Engineer: What is the target?

Analyst: A heavy-metal-associated domain-containing protein from a Thermoleophilia bacterium, possibly just one domain of it. The site spans a helical face, the neighbouring strands and some loop residues.

Engineer: The target sequence is MRESIQLHEIRCERCVNRLATALAPIKGLVEARVEMGTSSIIVEYAEGSQAEVNEAIKKAGFAVLDRFELPSTSTGTSVPVPG

The starting binder, an antibody Fv, is VH: EVQLVESGGGLVQPGGSLRLSCAASGFSLEYYYMHWVRQAPGKGLEWVAYIQPDLGKISYADSVKGRFTISADTSKNTAYLQMNSLRAEDTAVYYCARDDPHYLLEFIIDYWGQGTLVTVSS VL: DIQMTQSPSSLSASVGDRVTITCRASQSIGKRLAWYQQKPGKAPKLLIYSASSLESGVPSRFSGSRSGTDFTLTISSLQPEDFATYYCQQSSLSGATFGQGTKVEIK

Co-folded model of the target and the binder:
Amino acid sequence: MRESIQLHEIRCERCVNRLATALAPIKGLVEARVEMGTSSIIVEYAEGSQAEVNEAIKKAGFAVLDRFELPSTSTGTSVPVPG
Amino acid sequence: EVQLVESGGGLVQPGGSLRLSCAASGFSLEYYYMHWVRQAPGKGLEWVAYIQPDLGKISYADSVKGRFTISADTSKNTAYLQMNSLRAEDTAVYYCARDDPHYLLEFIIDYWGQGTLVTVSS
Amino acid sequence: DIQMTQSPSSLSASVGDRVTITCRASQSIGKRLAWYQQKPGKAPKLLIYSASSLESGVPSRFSGSRSGTDFTLTISSLQPEDFATYYCQQSSLSGATFGQGTKVEIK
Repeated sequence: MRESIQLHEIRCERCVNRLATALAPIKGLVEARVEMGTSSIIVEYAEGSQAEVNEAIKKAGFAVLDRFELPSTSTGTSVPVPG
Repeated sequence: EVQLVESGGGLVQPGGSLRLSCAASGFSLEYYYMHWVRQAPGKGLEWVAYIQPDLGKISYADSVKGRFTISADTSKNTAYLQMNSLRAEDTAVYYCARDDPHYLLEFIIDYWGQGTLVTVSS
Repeated sequence: DIQMTQSPSSLSASVGDRVTITCRASQSIGKRLAWYQQKPGKAPKLLIYSASSLESGVPSRFSGSRSGTDFTLTISSLQPEDFATYYCQQSSLSGATFGQGTKVEIK
């Protein structure tokens, strides 16, 4: 599952470090990056990992404002990226 | 403007020591993974070490463990690589590099310094 | 430790050729692989991150793909400015391991 999760509020690199620390142990987490302009994170994870992702966000000190599903990237078999 | 300026390279005999510096400007290095990556003449890139000062995280490549020490002085916005017990195979250009913090599970290097040459020779 | 085996170590090509460079990880790294371009006397420049994502400002003739632990960088139509050395890098937080590089030379 791949989604965008809008958080209240990502303002600094220290906030980013807290997210990184909390998310790093999650084995099912494939992608995690910060979109500073929208105060959101982009995550991709295995279906069994959603609870861990939610707990990590809470542990990092963030409240979820909104979330929506994104188109998934390749999941274990490659598809050539269109040029 | 982000800049990384390496210094401290030079000629040293085997078994000797050098300390490299990476002066950062345009950002506070305290909140970044800072890397040292080296490149022997005519050879490929070899990751050496990283430090993240705020998180207290440090790691070394096996080839330098026990001989090199990475550190940072956040008040000077500078990272260091103390290189001891130098060998001929440590001869390389040493780059300081900044990790892009927005990739939370990855090291994606967005800025590199110009490099400083270390030559280990009799 | 994760080792990255890159091939070929060099190749000769003409402008307009399709060029393919491969990199194999010694164990699973998921999509955590980046591709860099380096020209003589310059620091490397990021091209591809997360196996297949194009960095901003990089021409669309560059593409990346993954099959298990095998990763491929493709240049669909080689341009004069593409003659350089290319490196893969496993980008996981265990350490930033590079492949040995592929030098792309003018035929």

Analyst: H: and L: mark the heavy and light chains, each numbered sequentially, and unprefixed residues are the target's. All structures and replacement effects here are computed, not measured.

Engineer: The first trial combines H:D54K, H:Y103N and H:L105Y. H:Asp54 grazes Arg14 and Asn17, H:Tyr103 rests against Arg33, and H:Leu105 covers Leu29, Glu31 and Ala32. Would predicted binding differ from the start?

Analyst: Yes, it is much weaker, with no reliable placement on the target. Lysine may repel Arg14 and asparagine offers Arg33 little surface, but the effects cannot be separated.

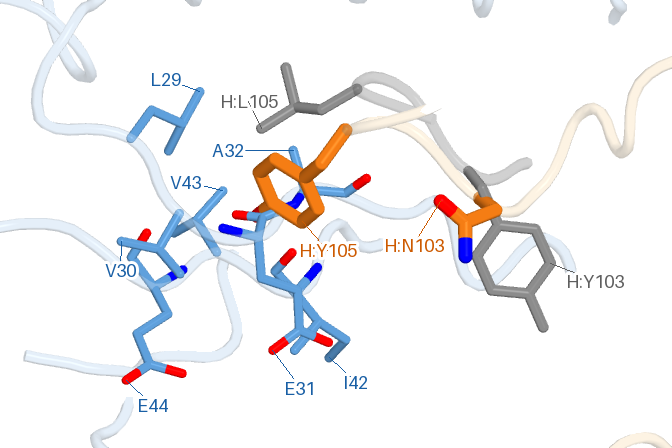
H:L105Y and H:Y103N overlaid on the earlier pose near Leu29, Glu31 and Ala32, with old side chains gray, new ones orange and target residues blue. Each close-up shows one of several predicted models, with close polar atoms joined by dashes; the text counts only contacts that most of the models share.

Engineer: Next come H:Y31H, H:Y32R and H:Y103R. H:Tyr31 touches Glu13 and Arg14 and has a backbone hydrogen bond to Asn17, H:Tyr32 hydrogen-bonds to Glu13, and H:Tyr103 meets Arg33. True or false: the set is predicted to favor binding.

Analyst: False; it strongly disfavors it, and the docking is uncertain. Losing the tyrosine rings may hurt, as may putting arginine beside Arg33.

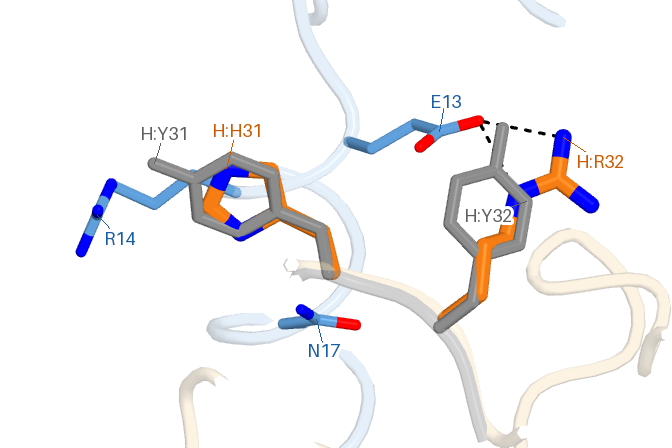
H:Y31H and H:Y32R beside Glu13, Arg14 and Asn17.

Engineer: Take H:D54L, H:L105F and L:R32I. H:Asp54 skims Arg14 and Asn17, H:Leu105 lies over Leu29, Glu31 and Ala32, and L:Arg32 hydrogen-bonds to Leu29's backbone. Which way does predicted binding move?

Analyst: Sharply downward, and no trustworthy complex emerges. Phenylalanine may be too bulky for the leucine's place, though the lost polar groups could also matter.

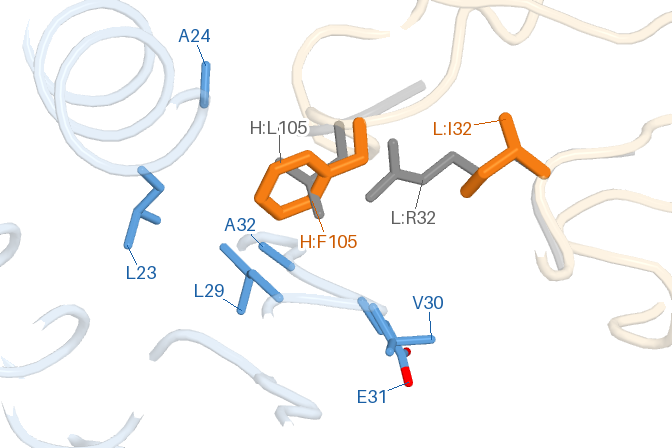
H:L105F and L:R32I overlaid on the earlier pose near Leu29, Val30, Glu31 and Ala32.

Engineer: Now H:H102M, L:R32F and L:S52L. H:His102 touches Val34 and Met36 and pairs backbone to backbone with Val34. L:Arg32 bonds to Leu29, while L:Ser52 has no lasting contact. Does this make a better predicted binder?

Analyst: Yes, it does, and this becomes the running best. H:Met102 keeps the histidine's contacts and adds Val16, L:Phe32 brushes Val30, and L:Leu52 stays clear. The pose shifts, with L:Lys31 meeting Glu31 and losing its bond to Thr73. Flexible, nonpolar methionine plausibly suits that hydrophobic patch, but the credit belongs to the set.

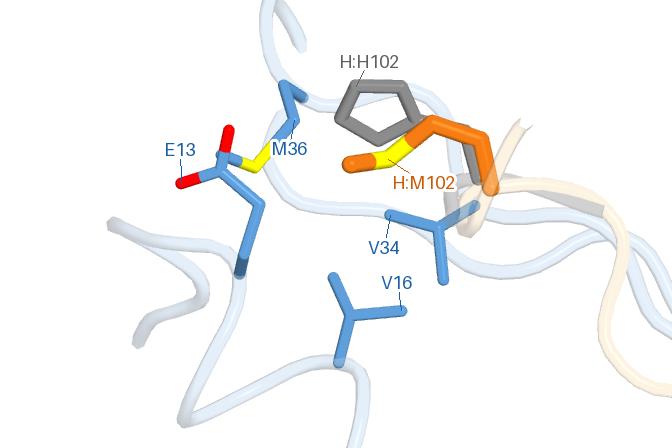
H:H102M among Val16, Val34 and Met36.

Engineer: On that design, consider H:Y32I and H:D54E. H:Tyr32 lies against Glu13 and hydrogen-bonds to it, and H:Asp54 now bonds to Asn17. Would predicted binding differ from the running best?

Analyst: Yes, it is far weaker, without a dependable pose. Isoleucine cannot make tyrosine's hydrogen bond, and the longer glutamate may overshoot Asn17.

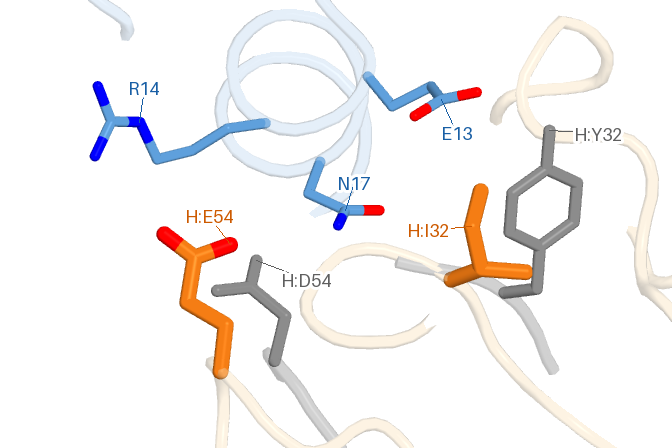
H:Y32I and H:D54E near Glu13, Arg14 and Asn17.

Engineer: Then H:Y32H, H:L55W and H:L104T. H:Tyr32 engages Glu13 and H:Leu55 touches Asn17. H:Leu104 sits among Leu19, Ala20, Ala32 and Val34, pairing with Ala32's backbone. True or false: these would favor binding in the prediction.

Analyst: False; they disfavor it heavily, leaving the placement unresolved. One possible cause is that small, polar threonine underfills the hydrophobic hollow between helix and strand.

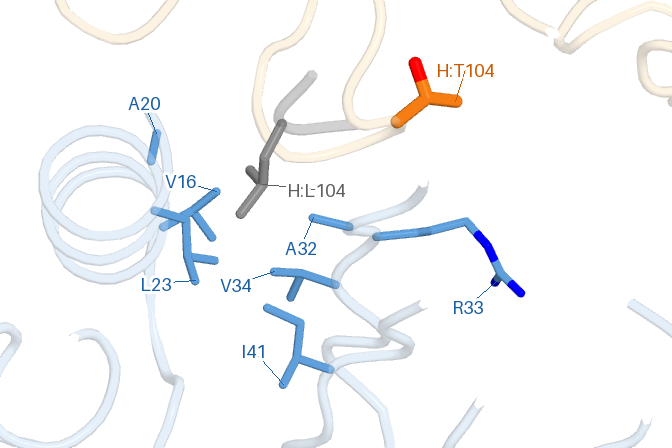
H:L104T overlaid on the earlier pose near Ala20, Ala32 and Val34.

Engineer: What about H:Y31W with H:L55S? H:Tyr31 touches Glu13 and Arg14, hydrogen-bonding to the latter, and H:Leu55 leans on Asn17. Indicate the predicted direction.

Analyst: Steeply downward. H:Trp31 still covers Glu13 and Arg14, with a backbone bond to Asn17 instead of the Arg14 bond. H:Ser55 loses contact, and both H:Gln52 and H:Asp54 let go of Asn17. A large side chain at H:55 may help seat that loop, though tryptophan could also disturb it.

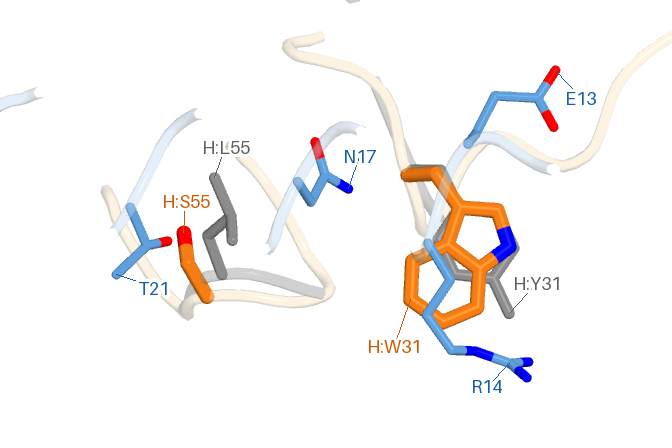
H:Y31W and H:L55S beside Glu13, Arg14 and Asn17.

Engineer: Next are H:L55Q, H:Y103W and L:L52H. H:Leu55 contacts Asn17, H:Tyr103 contacts Arg33, and L:Leu52 has no steady partner. Is this a better binder, as modelled?

Analyst: No, a much worse one. Yet H:Gln55 keeps Asn17 and adds a hydrogen bond to Thr21, H:Trp103 stays against Arg33, and L:His52 remains free. The contacts do not explain the loss.

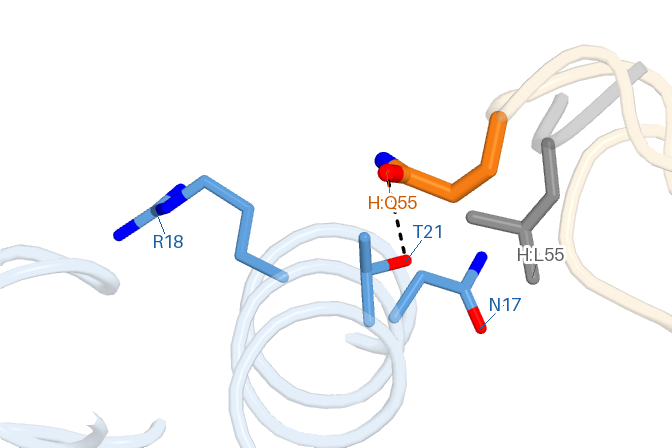
H:L55Q near Asn17, Arg18 and Thr21.

Engineer: Consider H:Y31T and H:Y32F. H:Tyr31 lies along Glu13 and bonds to Arg14, while H:Tyr32 bonds to Glu13. Would the pair change predicted binding?

Analyst: Yes, it is weaker. H:Thr31 touches and hydrogen-bonds to Glu13 but leaves Arg14, which forms salt bridges with H:Glu30 and H:Asp54. H:Phe32 still meets Glu13 but has no hydroxyl to bond with. The new polar links apparently fail to make up for what the tyrosines supply.

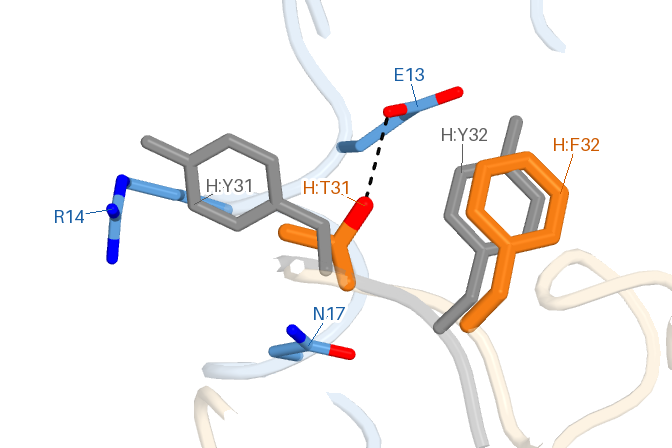
H:Y31T and H:Y32F beside Glu13, Arg14 and Asn17.

Engineer: Now H:L55S, H:M102Q and L:K31H. H:Leu55 meets Asn17, H:Met102 nestles against Val16, Val34 and Met36, and L:Lys31 forms a salt bridge with Glu31. True or false: binding is predicted to benefit.

Analyst: False; it suffers greatly, and no credible pose remains. Glutamine brings an amide to a nonpolar patch, histidine is mostly uncharged, and serine shortens H:55. Any of these could contribute.

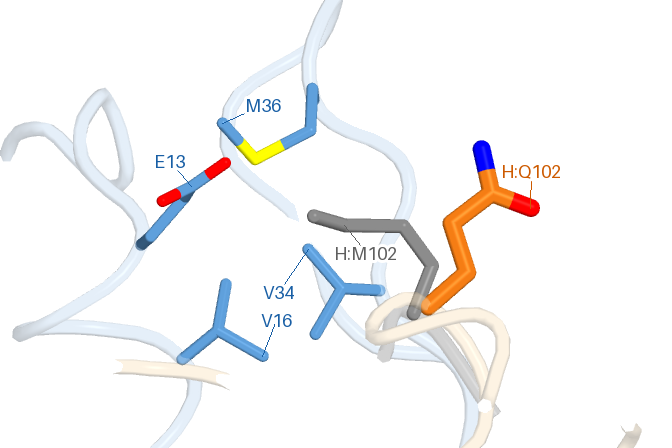
H:M102Q near Val16, Val34 and Met36.

Engineer: Take H:L104A with L:L52I. H:Leu104 fills the space by Leu19, Ala20, Ala32 and Val34, and L:Leu52 holds no regular contact. Which direction is expected for binding?

Analyst: Far downward, with the complex poorly defined. Alanine probably leaves that space empty. It is the likelier cause, given the conservative light-chain replacement, but it is not isolated.

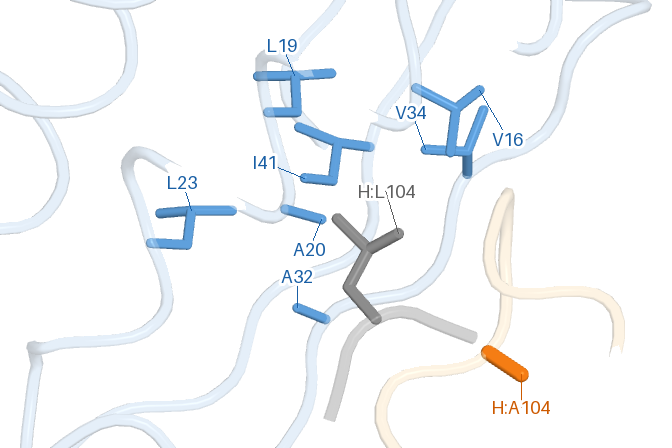
H:L104A overlaid on the earlier pose near Leu19, Ala20, Ala32 and Val34.

Engineer: Then H:L55F and L:K31T. H:Leu55 rests on Asn17, and L:Lys31 pairs with Glu31. Do these make a better predicted binder?

Analyst: No, a far worse one, lacking a convincing placement. Threonine cannot form the salt bridge, and a rigid ring may sit badly against the helix.

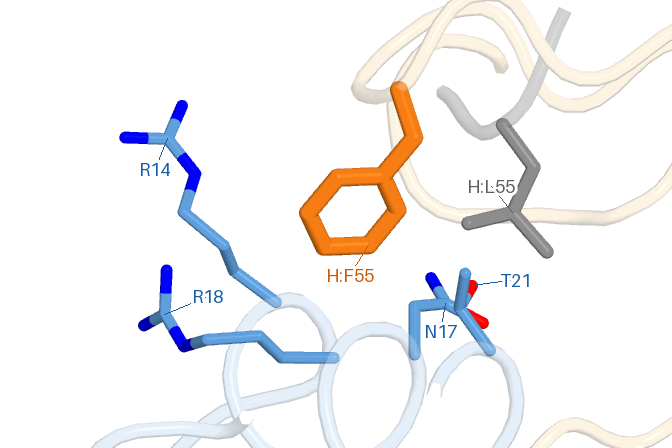
H:L55F near Asn17, Arg18 and Thr21.

Engineer: Next, H:M102T and H:L104Y. H:Met102 touches Val16, Val34 and Met36, and H:Leu104 touches Leu19, Ala20, Ala32 and Val34. Each also bonds to the strand's backbone. Would modelled binding be any different?

Analyst: Yes, much weaker, and the pose is in doubt. Threonine may be too short and tyrosine too large, which could also upset the backbone pairing.

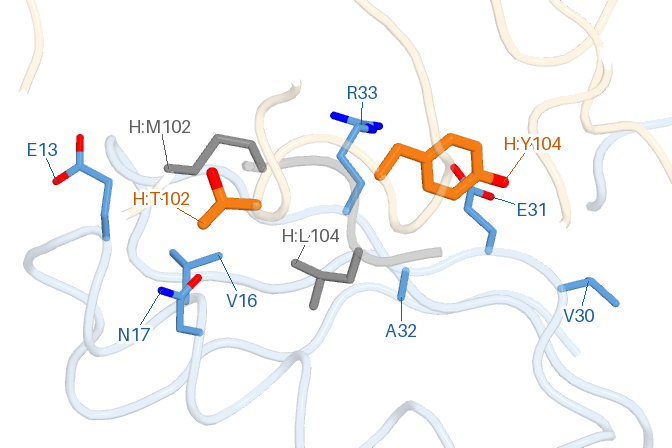
H:L104Y and H:M102T overlaid on the earlier pose near Val16, Ala32 and Arg33.

Engineer: Consider H:P101V, H:Y103R and H:L104F. H:Pro101 just reaches Glu13 and Val16, H:Tyr103 flanks Arg33, and H:Leu104 occupies its hollow. True or false: the prediction favors this variant.

Analyst: False; predicted binding falls a long way, with no settled arrangement. Losing proline may loosen the loop, arginine may repel Arg33, and phenylalanine may crowd the hollow.

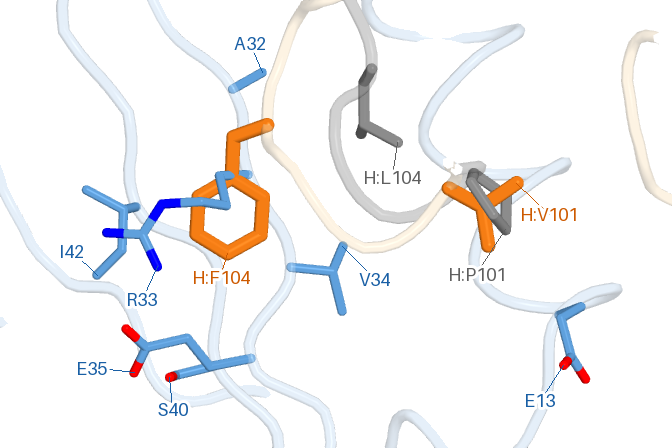
H:L104F and H:P101V overlaid on the earlier pose near Glu13, Ala32, Arg33 and Val34.

Engineer: Now H:E30T and H:L55R. H:Glu30 has no persistent contact, and H:Leu55 touches Asn17. Which way does predicted binding go?

Analyst: Upward, so this becomes the running best. H:Arg55 lies along Asn17 and Ala20 and hydrogen-bonds to Thr21. H:Thr30 stays clear, while H:Tyr31 now leans on Asn17. Arginine's length and polar tip plausibly suit the helix. However, H:Gln55 also reaches Thr21 in a much poorer variant, so that bond guarantees nothing, and H:E30T may contribute.

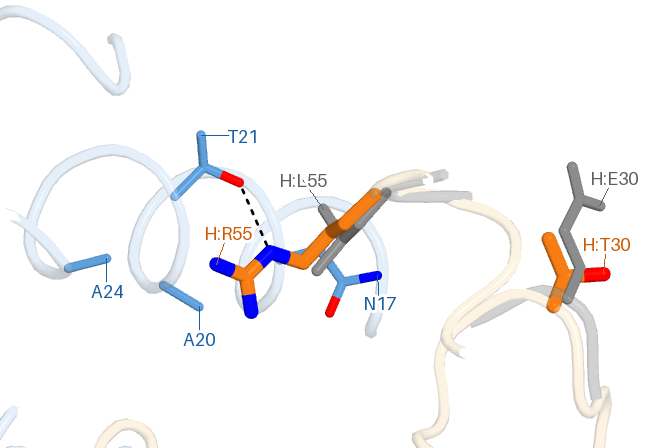
H:L55R and H:E30T with Asn17, Ala20, Thr21 and Ala24.

Engineer: From there, take L:L52N and L:S53D. L:Leu52 now brushes Thr77 and Ser78, and L:Ser53 has no stable partner. Is the result a better predicted binder?

Analyst: No, a much worse one. The pose shifts, L:Asn52 only grazes Thr77, and L:Asp53 finds no partner. Such slight contacts do not account for so large a drop.

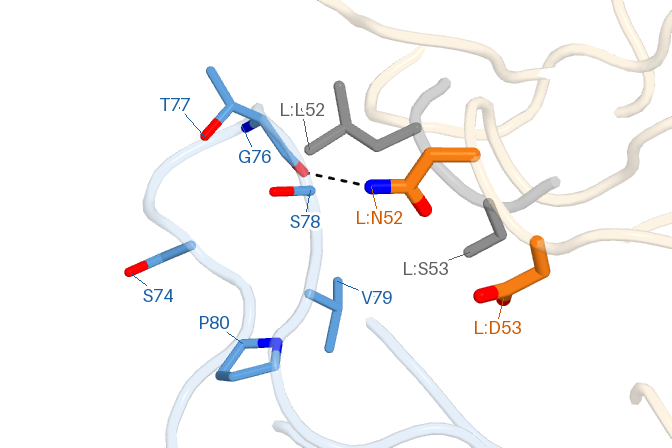
L:L52N and L:S53D near Thr77, Ser78 and Val79.

Engineer: What about H:Y32S and H:R55K? H:Tyr32 bonds to Glu13, and H:Arg55 spans Asn17, Ala20 and Thr21. Would predicted binding differ from the running best?

Analyst: Yes, it is far weaker, with no secure docking. Serine probably cannot reach Glu13, and lysine keeps the charge but lacks arginine's broad hydrogen-bonding tip.

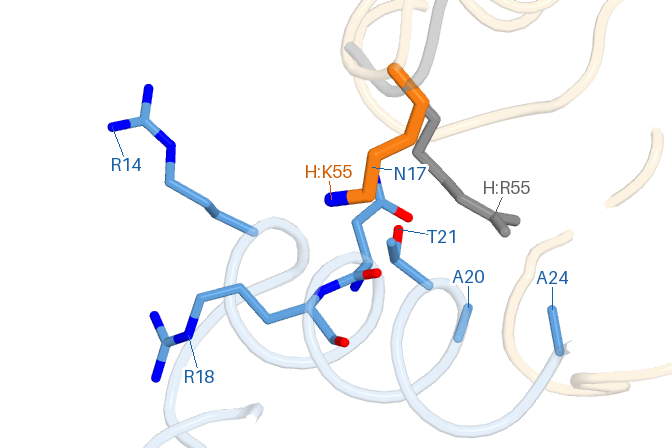
H:R55K overlaid on the earlier pose near Asn17, Ala20 and Thr21.

Engineer: Then H:Q52T, H:Y103W and L:L54T. H:Gln52 hydrogen-bonds to Asn17, H:Tyr103 lies against Arg33, and L:Leu54 keeps no contact. True or false: these are expected to favor binding.

Analyst: False; they strongly disfavor it, and the binder's position is unclear. Threonine may fall short of Asn17. Both variants carrying H:Trp103 fare badly, though each has other replacements.

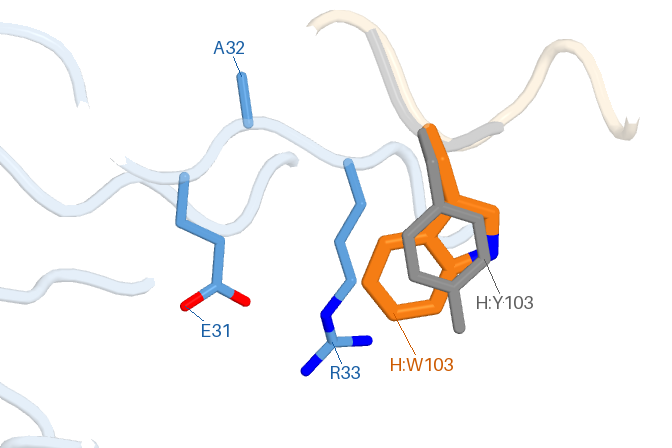
H:Y103W near Glu31, Ala32 and Arg33.

Engineer: Which design comes out best overall?

Analyst: The one carrying H:E30T, H:L55R, H:H102M, L:R32F and L:S52L. It is predicted to bind far better than the start, with moderate confidence in its interface. Its sequence is VH: EVQLVESGGGLVQPGGSLRLSCAASGFSLTYYYMHWVRQAPGKGLEWVAYIQPDRGKISYADSVKGRFTISADTSKNTAYLQMNSLRAEDTAVYYCARDDPMYLLEFIIDYWGQGTLVTVSS VL: DIQMTQSPSSLSASVGDRVTITCRASQSIGKFLAWYQQKPGKAPKLLIYSALSLESGVPSRFSGSRSGTDFTLTISSLQPEDFATYYCQQSSLSGATFGQGTKVEIK

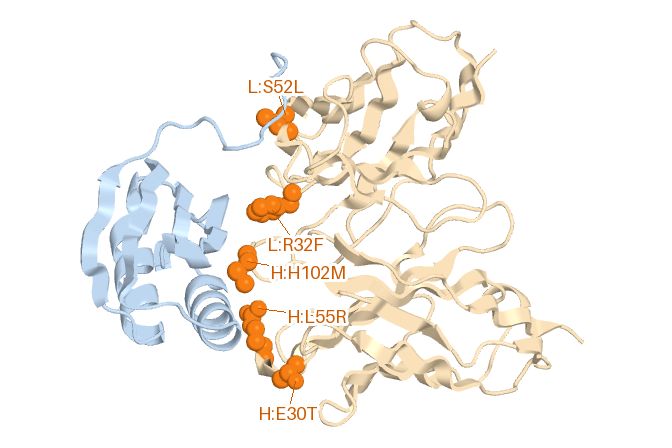
The final complex, with the target pale blue, the binder pale orange and side chains that differ from the start as orange spheres.

Engineer: What does this target want from a binder?

Analyst: The predictions favor a heavy-chain CDR3 that pairs its backbone with Val34 and Ala32 and offers aliphatic side chains. That means methionine at H:102 against Val16, Val34 and Met36, leucine at H:104 between helix and strand, and leucine at H:105 over Leu29 to Ala32, with H:Tyr103 beside Arg33.

Along the helix, they favor tyrosines at H:31 and H:32 around Glu13, hydrogen bonds from H:Gln52 and H:Asp54 to Asn17, and arginine at H:55 reaching Ala20 and Thr21. In the light chain, L:Lys31 supplies a positive charge for Glu31.

They argue against small or aromatic residues at H:104 and H:55, rings at H:105, short or amide side chains at H:102, and giving up the tyrosines or L:Lys31. Because every trial combines replacements, these position-by-position preferences remain inferences.